The starting design is a 90-residue minibinder that sits against a DJ-1/PfpI domain-containing protein from the Fusarium oxysporum species complex.

Target: MAFIHVGILVYDYQAIDVVGPVDLLHSANAGFLEVSKVFGPIDNDAISHAPNFIFHHVGITKDPIHLFTSAITLTPTTTVDECPELDIILLGGPNPVGFVLHPKYLDIIRRHINAGKLLFTTCTGSAVLASTGLLDGKNATINHAEYKWAKETYPAVN

Starting design: GVFIFATKKTLDIFDSKSFKKAVKDLRDSGVDLREIENDGVRILEVEANKASRSARSAVYDYLADADDDDDDPLVIAAAAFLLAAAALLS

Here is the predicted structure of the unmutated complex.
């Protein structure tokens, strides 16, 4: 059974953008569903199809980071320099005031996209992706309202 | 909104039977989805909608009904992400 490595780049994102999906998907892991049998019957087909997610909260350092919302402080589980190869990157919506994408985050996103791997964004997390310049070639084919707002609000990172 | 970015144009996740089932299930529940291709990147955009159901139930039911013949773990994982994000953030 293959493991799916999911990386969350930890910056001051809106907590629900990440914690909600990640917690739900963790609860759908095969191991979690197996333990859940103590509360009642679980469809064995659901267990057999369940992925095995391994979540990595990736920081620049392992120092704790205050999220944008909910008074949550998150300690990264790894760093950009130490994390294993990722299958999926998740980008949450950043603090709209003063957010600047760290160059090491830009580099891992570009390498991930260039390797042809999956990237998910929630809320204004698409602004982080837009700041990489990777979507600029045909940007008129993306939801232009959210994309235009993002480009005007968050300057490109060099 | 919720975006899924498949990051090269030869990546066939969007064409897989299992992923198409998740997309169809969302459309049948009233979710608008658009596929966009931009310079070698395929993007699925999910629009907010009126559909209301438990996110946990949506993912669990998808996993229970998934077809063994089209069970690439990465495809199943992508479909689960789509369903979870659409249900929680719509």
């Amino acid at each position: 059974m293959a493991f799916i490595h999911v990386g969350i780049l930890v910056y001051d994102y809106q907590a629900i953008d990440v914690v909600g999906p990640v917690d739900l998907l963790h609860s759908a892991n095969a191991g979690f569903l197996e333990v859940s049998k103590v509360f009642g019957p679980i469809d064995n087909d659901a267990i057999s199809h369940a992925p095995n997610f391994i979540f990595h909260h990736v920081g620049i350092t392992k120092d704790p980071i205050h999220l944008f919302t909910s008074a949550i402080t998150l300690t990264p589980t790894t760093t950009v320099d130490e994390c294993p190869e990722l299958d999926i990157i998740l980008l949450g919506g950043p603090n709209p005031v003063g957010f600047v994408l760290h160059p090491k985050y830009l580099d891992i996103i570009r390498r991930h996209i260039n390797a042809g791997k999956l990237l998910f964004t929630t809320c204004t997390g698409s602004a982080v992706l837009a700041s990489t310049g990777l979507l600029d070639g045909k940007n008129a084919t993306i939801n232009h309202a959210e994309y235009k707002w993002a480009k005007e609000t968050y300057p490109a990172v060099n | 909104g919720v975006f899924i970015f498949a990051t090269k144009k030869t990546l066939d996740i969007f064409d897989s039977k299992s992923f198409k089932k998740a997309v169809k299930d969302l459309r049948d529940s009233g979710v608008d989805l658009r596929e966009i291709e931009n310079d070698g990147v395929r993007i699925l955009e999910v629009e907010a909608n009126k559909a209301s159901r438990s996110a946990r139930s949506a993912v669990y039911d998808y996993l229970a009904d998934a077809d063994d013949d089209d069970d690439d773990p990465l495809v199943i994982a992508a479909a689960a992400f789509l369903l979870a994000a659409a249900a929680l953030l719509s």

The binder's first strand pairs with a target strand, F3 and F5 forming backbone hydrogen bonds with target T121 and L119. Its third helix lies against target L24, A46 and H49, and its fourth covers a hydrophobic surface that includes target P21, F53 and F120. Every structure and outcome here is computed rather than measured. Residues belong to the binder unless assigned to the target.

Problem: Would a mutant with L63Y, A85L and L88F lose grip on the target?

Solution: No, its predicted grip tightens, and it becomes the current lead. A85 has no steady contact, whereas L85 reaches target P21, L90, F120 and T122. Y63 adds target A28 and P51, and F88 adds target I16. Larger side chains probably fill this nonpolar surface better, though no single substitution can take the credit.

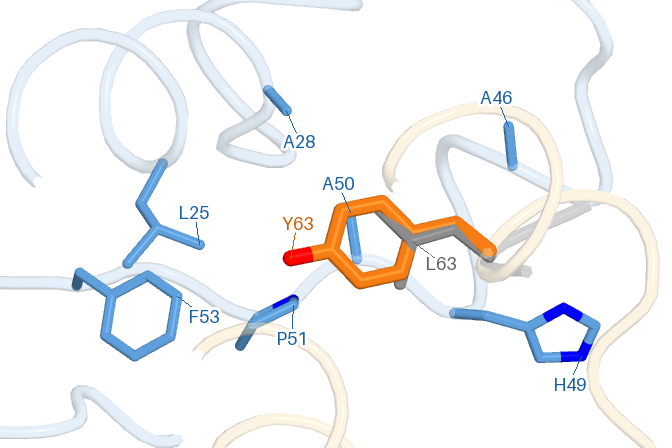
L63Y near target A28, A46 and P51, with the old side chain gray, the new one orange and target residues blue. In every panel, a dashed line is a polar contact in that particular model; the text follows the consensus of the predictions, so the two can differ.

Problem: Would G1P, Y60E and L85M make binding weaker than the current lead's, or stronger?

Solution: Weaker, the prediction says. E60 keeps target L33 but loses the tyrosine's packing against target A46 and its hydrogen bond to the target D43 backbone. That seems the likeliest cost, since M85 retains the leucine's partners and P1 swaps one backbone hydrogen bond for another.

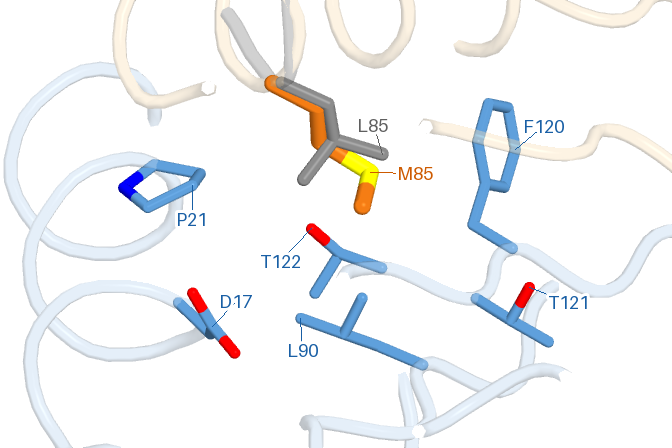
L85M with target P21, L90, F120 and T122.

Problem: Does combining I36L with K50Y hurt binding?

Solution: Yes, predicted binding suffers. I36 rests against target I142 and H144, while L36 only grazes target T141. Position 50 has no steady contact either way, so isoleucine's shape may be what matters.

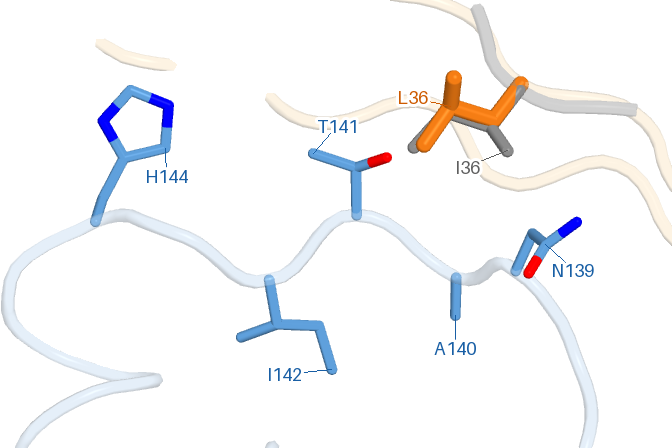
I36L beside target T141, I142 and H144.

Problem: Can F3D with Y60R be regarded as beneficial?

Solution: No, the pair is predicted to be detrimental. D3 makes a backbone hydrogen bond with target T121, but gives up the ring's packing and brings a negative charge close to target E146. R60 loses the same contacts as E60, suggesting that neither charge replaces tyrosine.

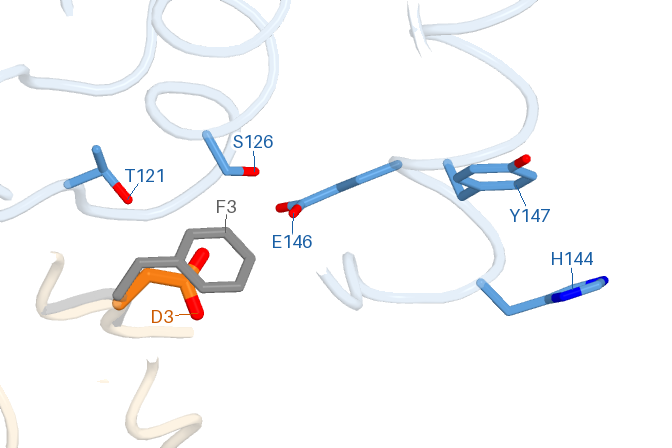
F3D with target T121, S126 and E146.

Problem: Would an I36M, A78F mutant lose grip?

Solution: Yes, its expected grip loosens greatly. It cannot be placed reliably on the target, so no new contacts explain the result. A78 lies just within reach of target L118 and F120, where a ring might not fit, but the loss of I36 could also contribute.

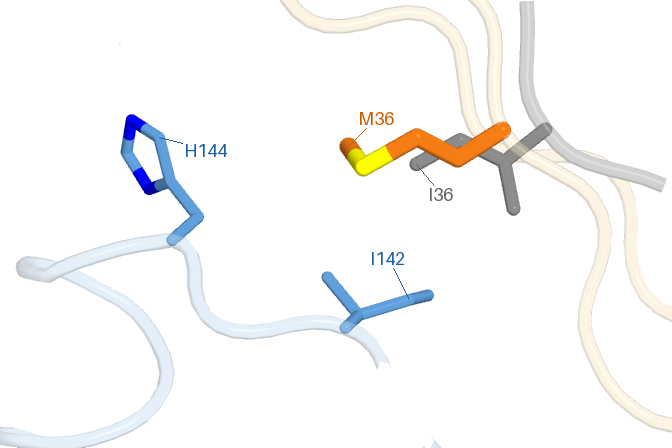
I36M with target I142 and H144.

Problem: Would I13M with Y60D bind more weakly or more strongly?

Solution: More weakly, as modelled. M13 meets target L118 just as isoleucine does. The short D60, however, only brushes target A28, L33 and A46 and loses the hydrogen bond to target D43, again pointing to the value of tyrosine's reach.

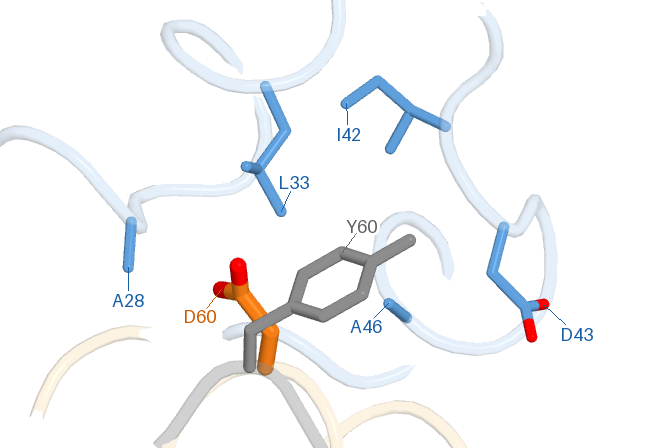
Y60D among target L33, D43 and A46.

Problem: Do T10M and A77Y together hurt binding?

Solution: Yes, predicted binding suffers badly, and no dependable bound arrangement emerges. A77 nestles against target I4, P51 and F53, which may leave too little room for tyrosine. The effect of replacing T10, which skims target G116, cannot be separated out.

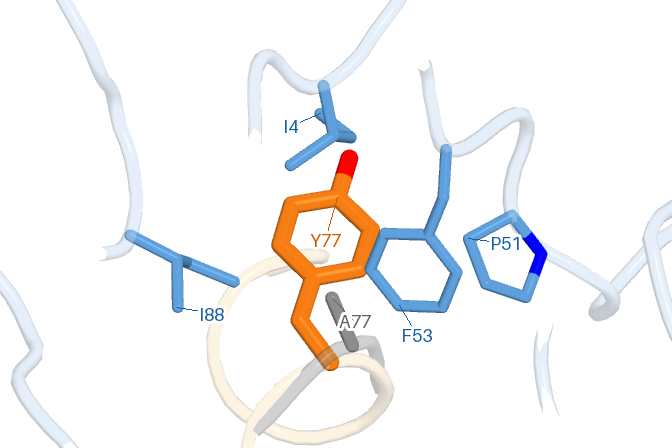
A77Y with target I4, P51 and F53.

Problem: Are A55L and F81S beneficial for engaging the target?

Solution: Yes, they are predicted to be beneficial, and both join the current lead. The contacts do not readily explain why. F81 touches target V6, L25, F53, I88, L90 and F120, while S81 keeps only the last, and L55 loses alanine's faint contact with target L24. V59 now meets target L25, and I76 takes over target P51 from A77, so the helices may settle differently.

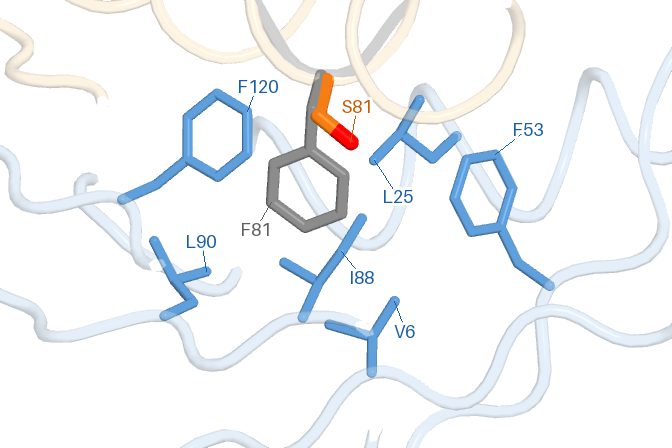
F81S among target V6, L25, F53 and F120.

Problem: Would a mutant with E37P and A66V lose grip?

Solution: No, its predicted grip tightens greatly, making it the current lead. V66 keeps alanine's packing against target H49 and adds a backbone hydrogen bond to it. P37 lightly touches target N139 and T141, where E37 has no steady partner, and may stiffen its loop. Elsewhere, F3 gains target I142, and K8 bonds to the target N114 backbone. Either substitution, or both, could be responsible.

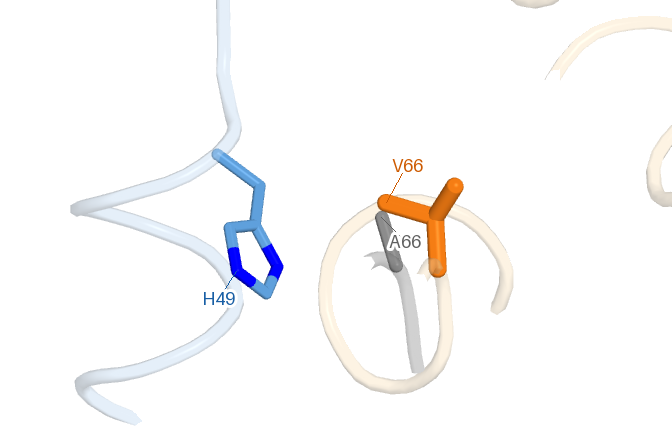
A66V beside target H49.

Problem: Would F3T with R56M bind more weakly than the current lead, or more strongly?

Solution: Much more weakly, by prediction. T3 preserves the strand pairing but loses the ring's contacts with target S126 and I142, and F5 loses packing too. M56 goes from arginine's glancing contact to lying against target L24, S27 and A28, which apparently cannot compensate.

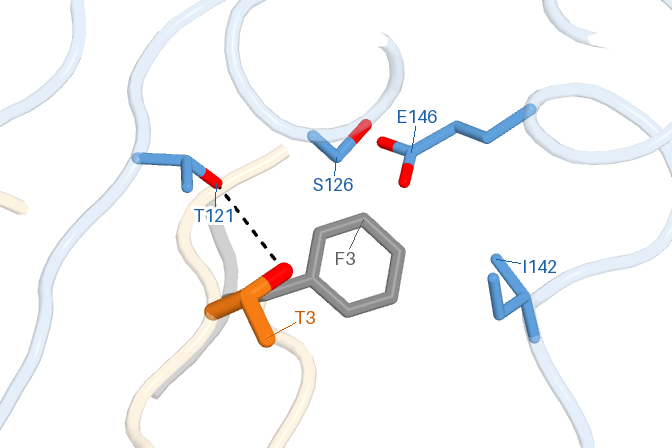
F3T with target T121, S126 and I142.

Problem: Does pairing K8P with N38D hurt binding?

Solution: Yes, computed binding suffers severely. P8 loses the hydrogen bond to target N114 and the contact with target G116, consistent with proline having no hydrogen to donate. D38 trades target A140 for packing and a hydrogen bond at target N139, while V66 loses its bond to target H49.

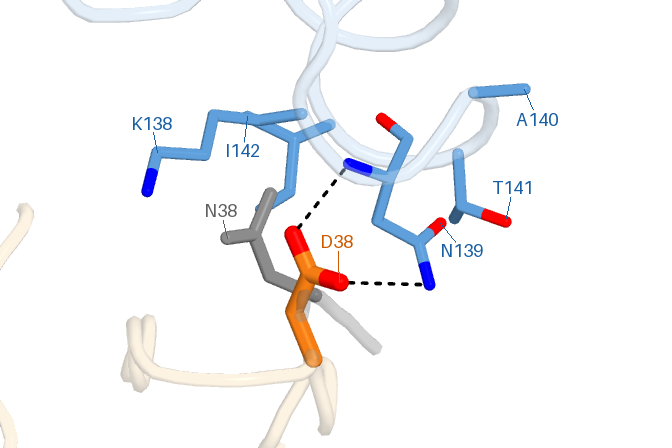
N38D near target N139 and A140.

Problem: Can I36K with S81M be regarded as beneficial?

Solution: No, it is predicted to be highly detrimental. Yet both residues gain contacts: K36 bonds to the target T141 backbone, and M81 adds target V6 and L25. Meanwhile V66 loses its bond to target H49, I76 leaves target P51, and L85 leaves target T122. Local gains may come at the expense of the wider fit.

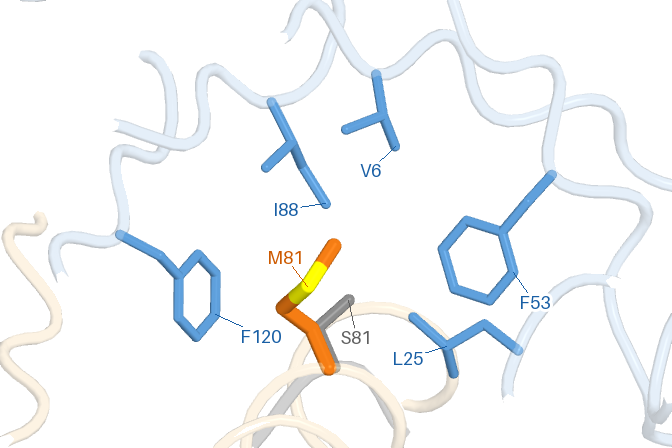
S81M with target V6, L25 and F120.

Problem: Would an F3D, I36K mutant lose grip?

Solution: Yes, its modelled grip loosens sharply. D3 holds the backbone bond to target T121 but sheds the packing against target S126 and I142. K36, like isoleucine, makes only marginal contact. Strand pairing alone seems insufficient at position 3.

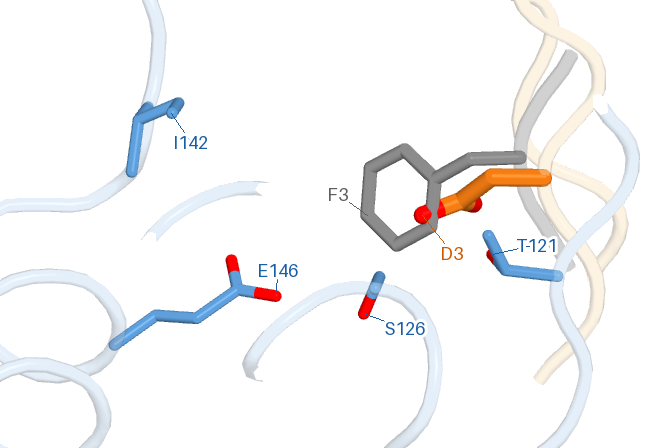
F3D near target S126, I142 and E146.

Problem: Would K9E with N38D make binding weaker or stronger?

Solution: Far weaker, the prediction says. D38 leaves target A140 and merely grazes target K138, and F5 loses target I142. Position 9 brushes target A115 and G116 with either charge, so its contacts explain little.

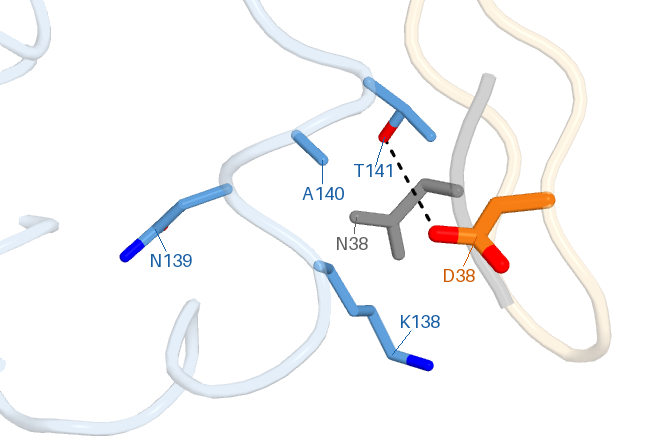
N38D beside target K138, N139 and A140.

Problem: Do F5I and I36K hurt binding?

Solution: Yes, expected binding falls steeply. I5 keeps the strand pairing and target L119 and L129, but no longer reaches target T121, L135 or I142. K36 remains peripheral. The phenyl ring probably spans a patch that isoleucine cannot cover, although the lysine may share the blame.

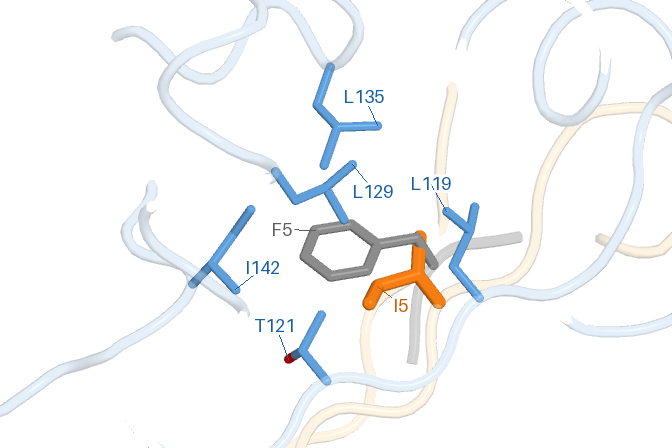
F5I among target L119, T121, L129, L135 and I142.

Problem: Is F3D with N38D beneficial for engaging the target?

Solution: No, it is predicted to be very detrimental. The mutant has no trustworthy placement, so its contacts are unknown. Replacing the residues that cover target S126, I142 and A140 with two carboxylates plausibly unsettles this side of the interface.

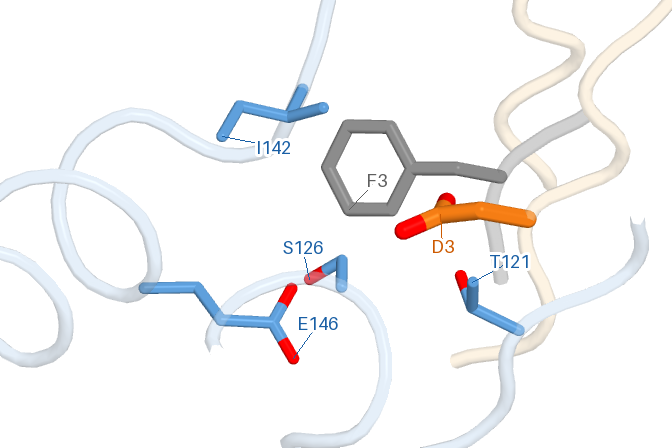
F3D with target T121, S126 and I142.

Problem: Would a mutant carrying F3D, K9E and A48S lose grip?

Solution: Yes, its predicted grip loosens greatly. D3 again retains only its backbone bond. E9 loses lysine's light contacts, and neighboring K8 lets go of target N114 and G116. Position 48 has no steady contact before or after, making it the least likely cause.

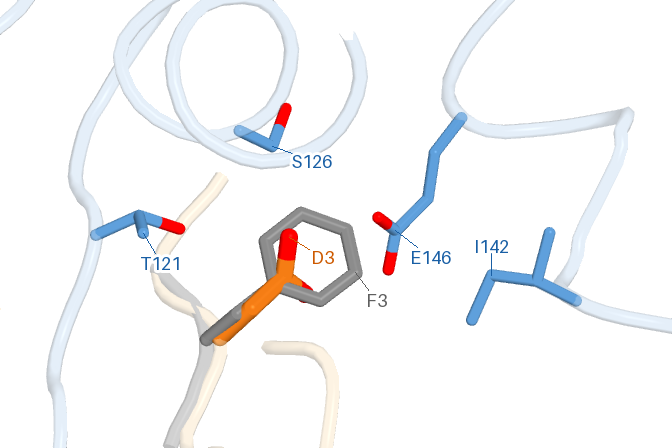
F3D beside target T121, I142 and E146.

Problem: Would K9E with T10S bind more weakly or more strongly?

Solution: Much more weakly, as computed. S10 keeps the hydrogen bond to the target G116 backbone but loses target L118, probably for lack of threonine's methyl group. E9 makes no steady contact, and K8 again releases target N114 and G116.

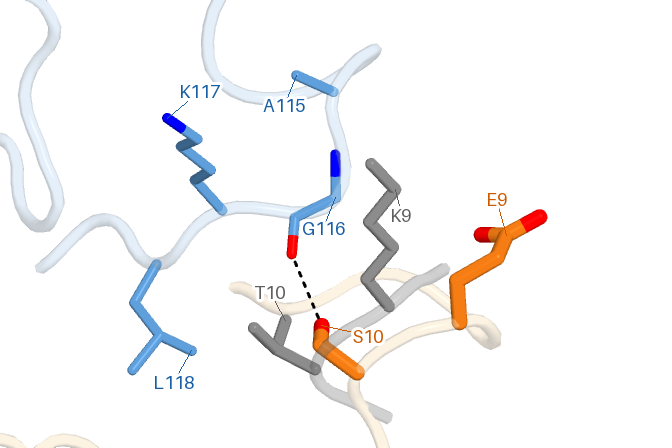
T10S and K9E near target A115, G116 and L118.

The best design overall carries E37P, A55L, L63Y, A66V, F81S, A85L and L88F, and is predicted to bind far better than the starting design.

Final design: GVFIFATKKTLDIFDSKSFKKAVKDLRDSGVDLREIPNDGVRILEVEANKASRSLRSAVYDYYADVDDDDDDPLVIAAAASLLALAAFLS

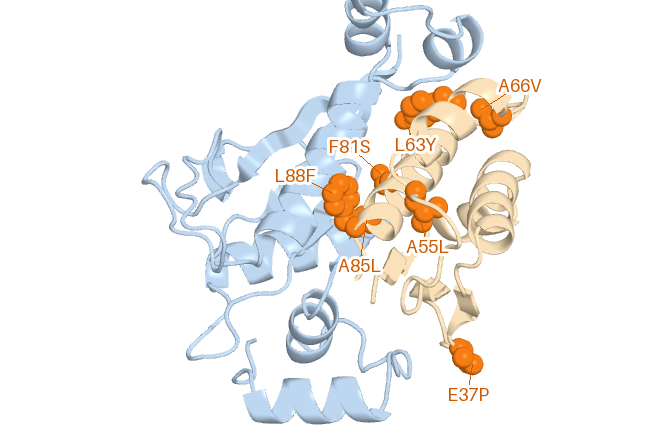
The whole final complex, with the target pale blue, the binder pale orange and side chains that differ from the start as orange spheres.

The predictions favor a binder strand paired with target L119 and T121, with aromatic F3 and F5 covering the adjacent surface around target I142. They also favor retaining K8, K9 and T10 beside target N114 to L118, along with I36 and N38 near target A140 to I142. On the helices, they favor tyrosines at 60 and 63 around target A46, large hydrophobic side chains at 85 and 88 around target P21, and small residues at 77, 78 and 81. In the loops, P37 and V66 are favored as a pair.

The predictions argue against acidic residues at 3, 9 and 38, either charge at 60, lysine at 36, proline at 8, smaller side chains at 3, 5 and 10, and added bulk at 77, 78 and 81. Because the substitutions come in groups, each single-position preference remains an inference.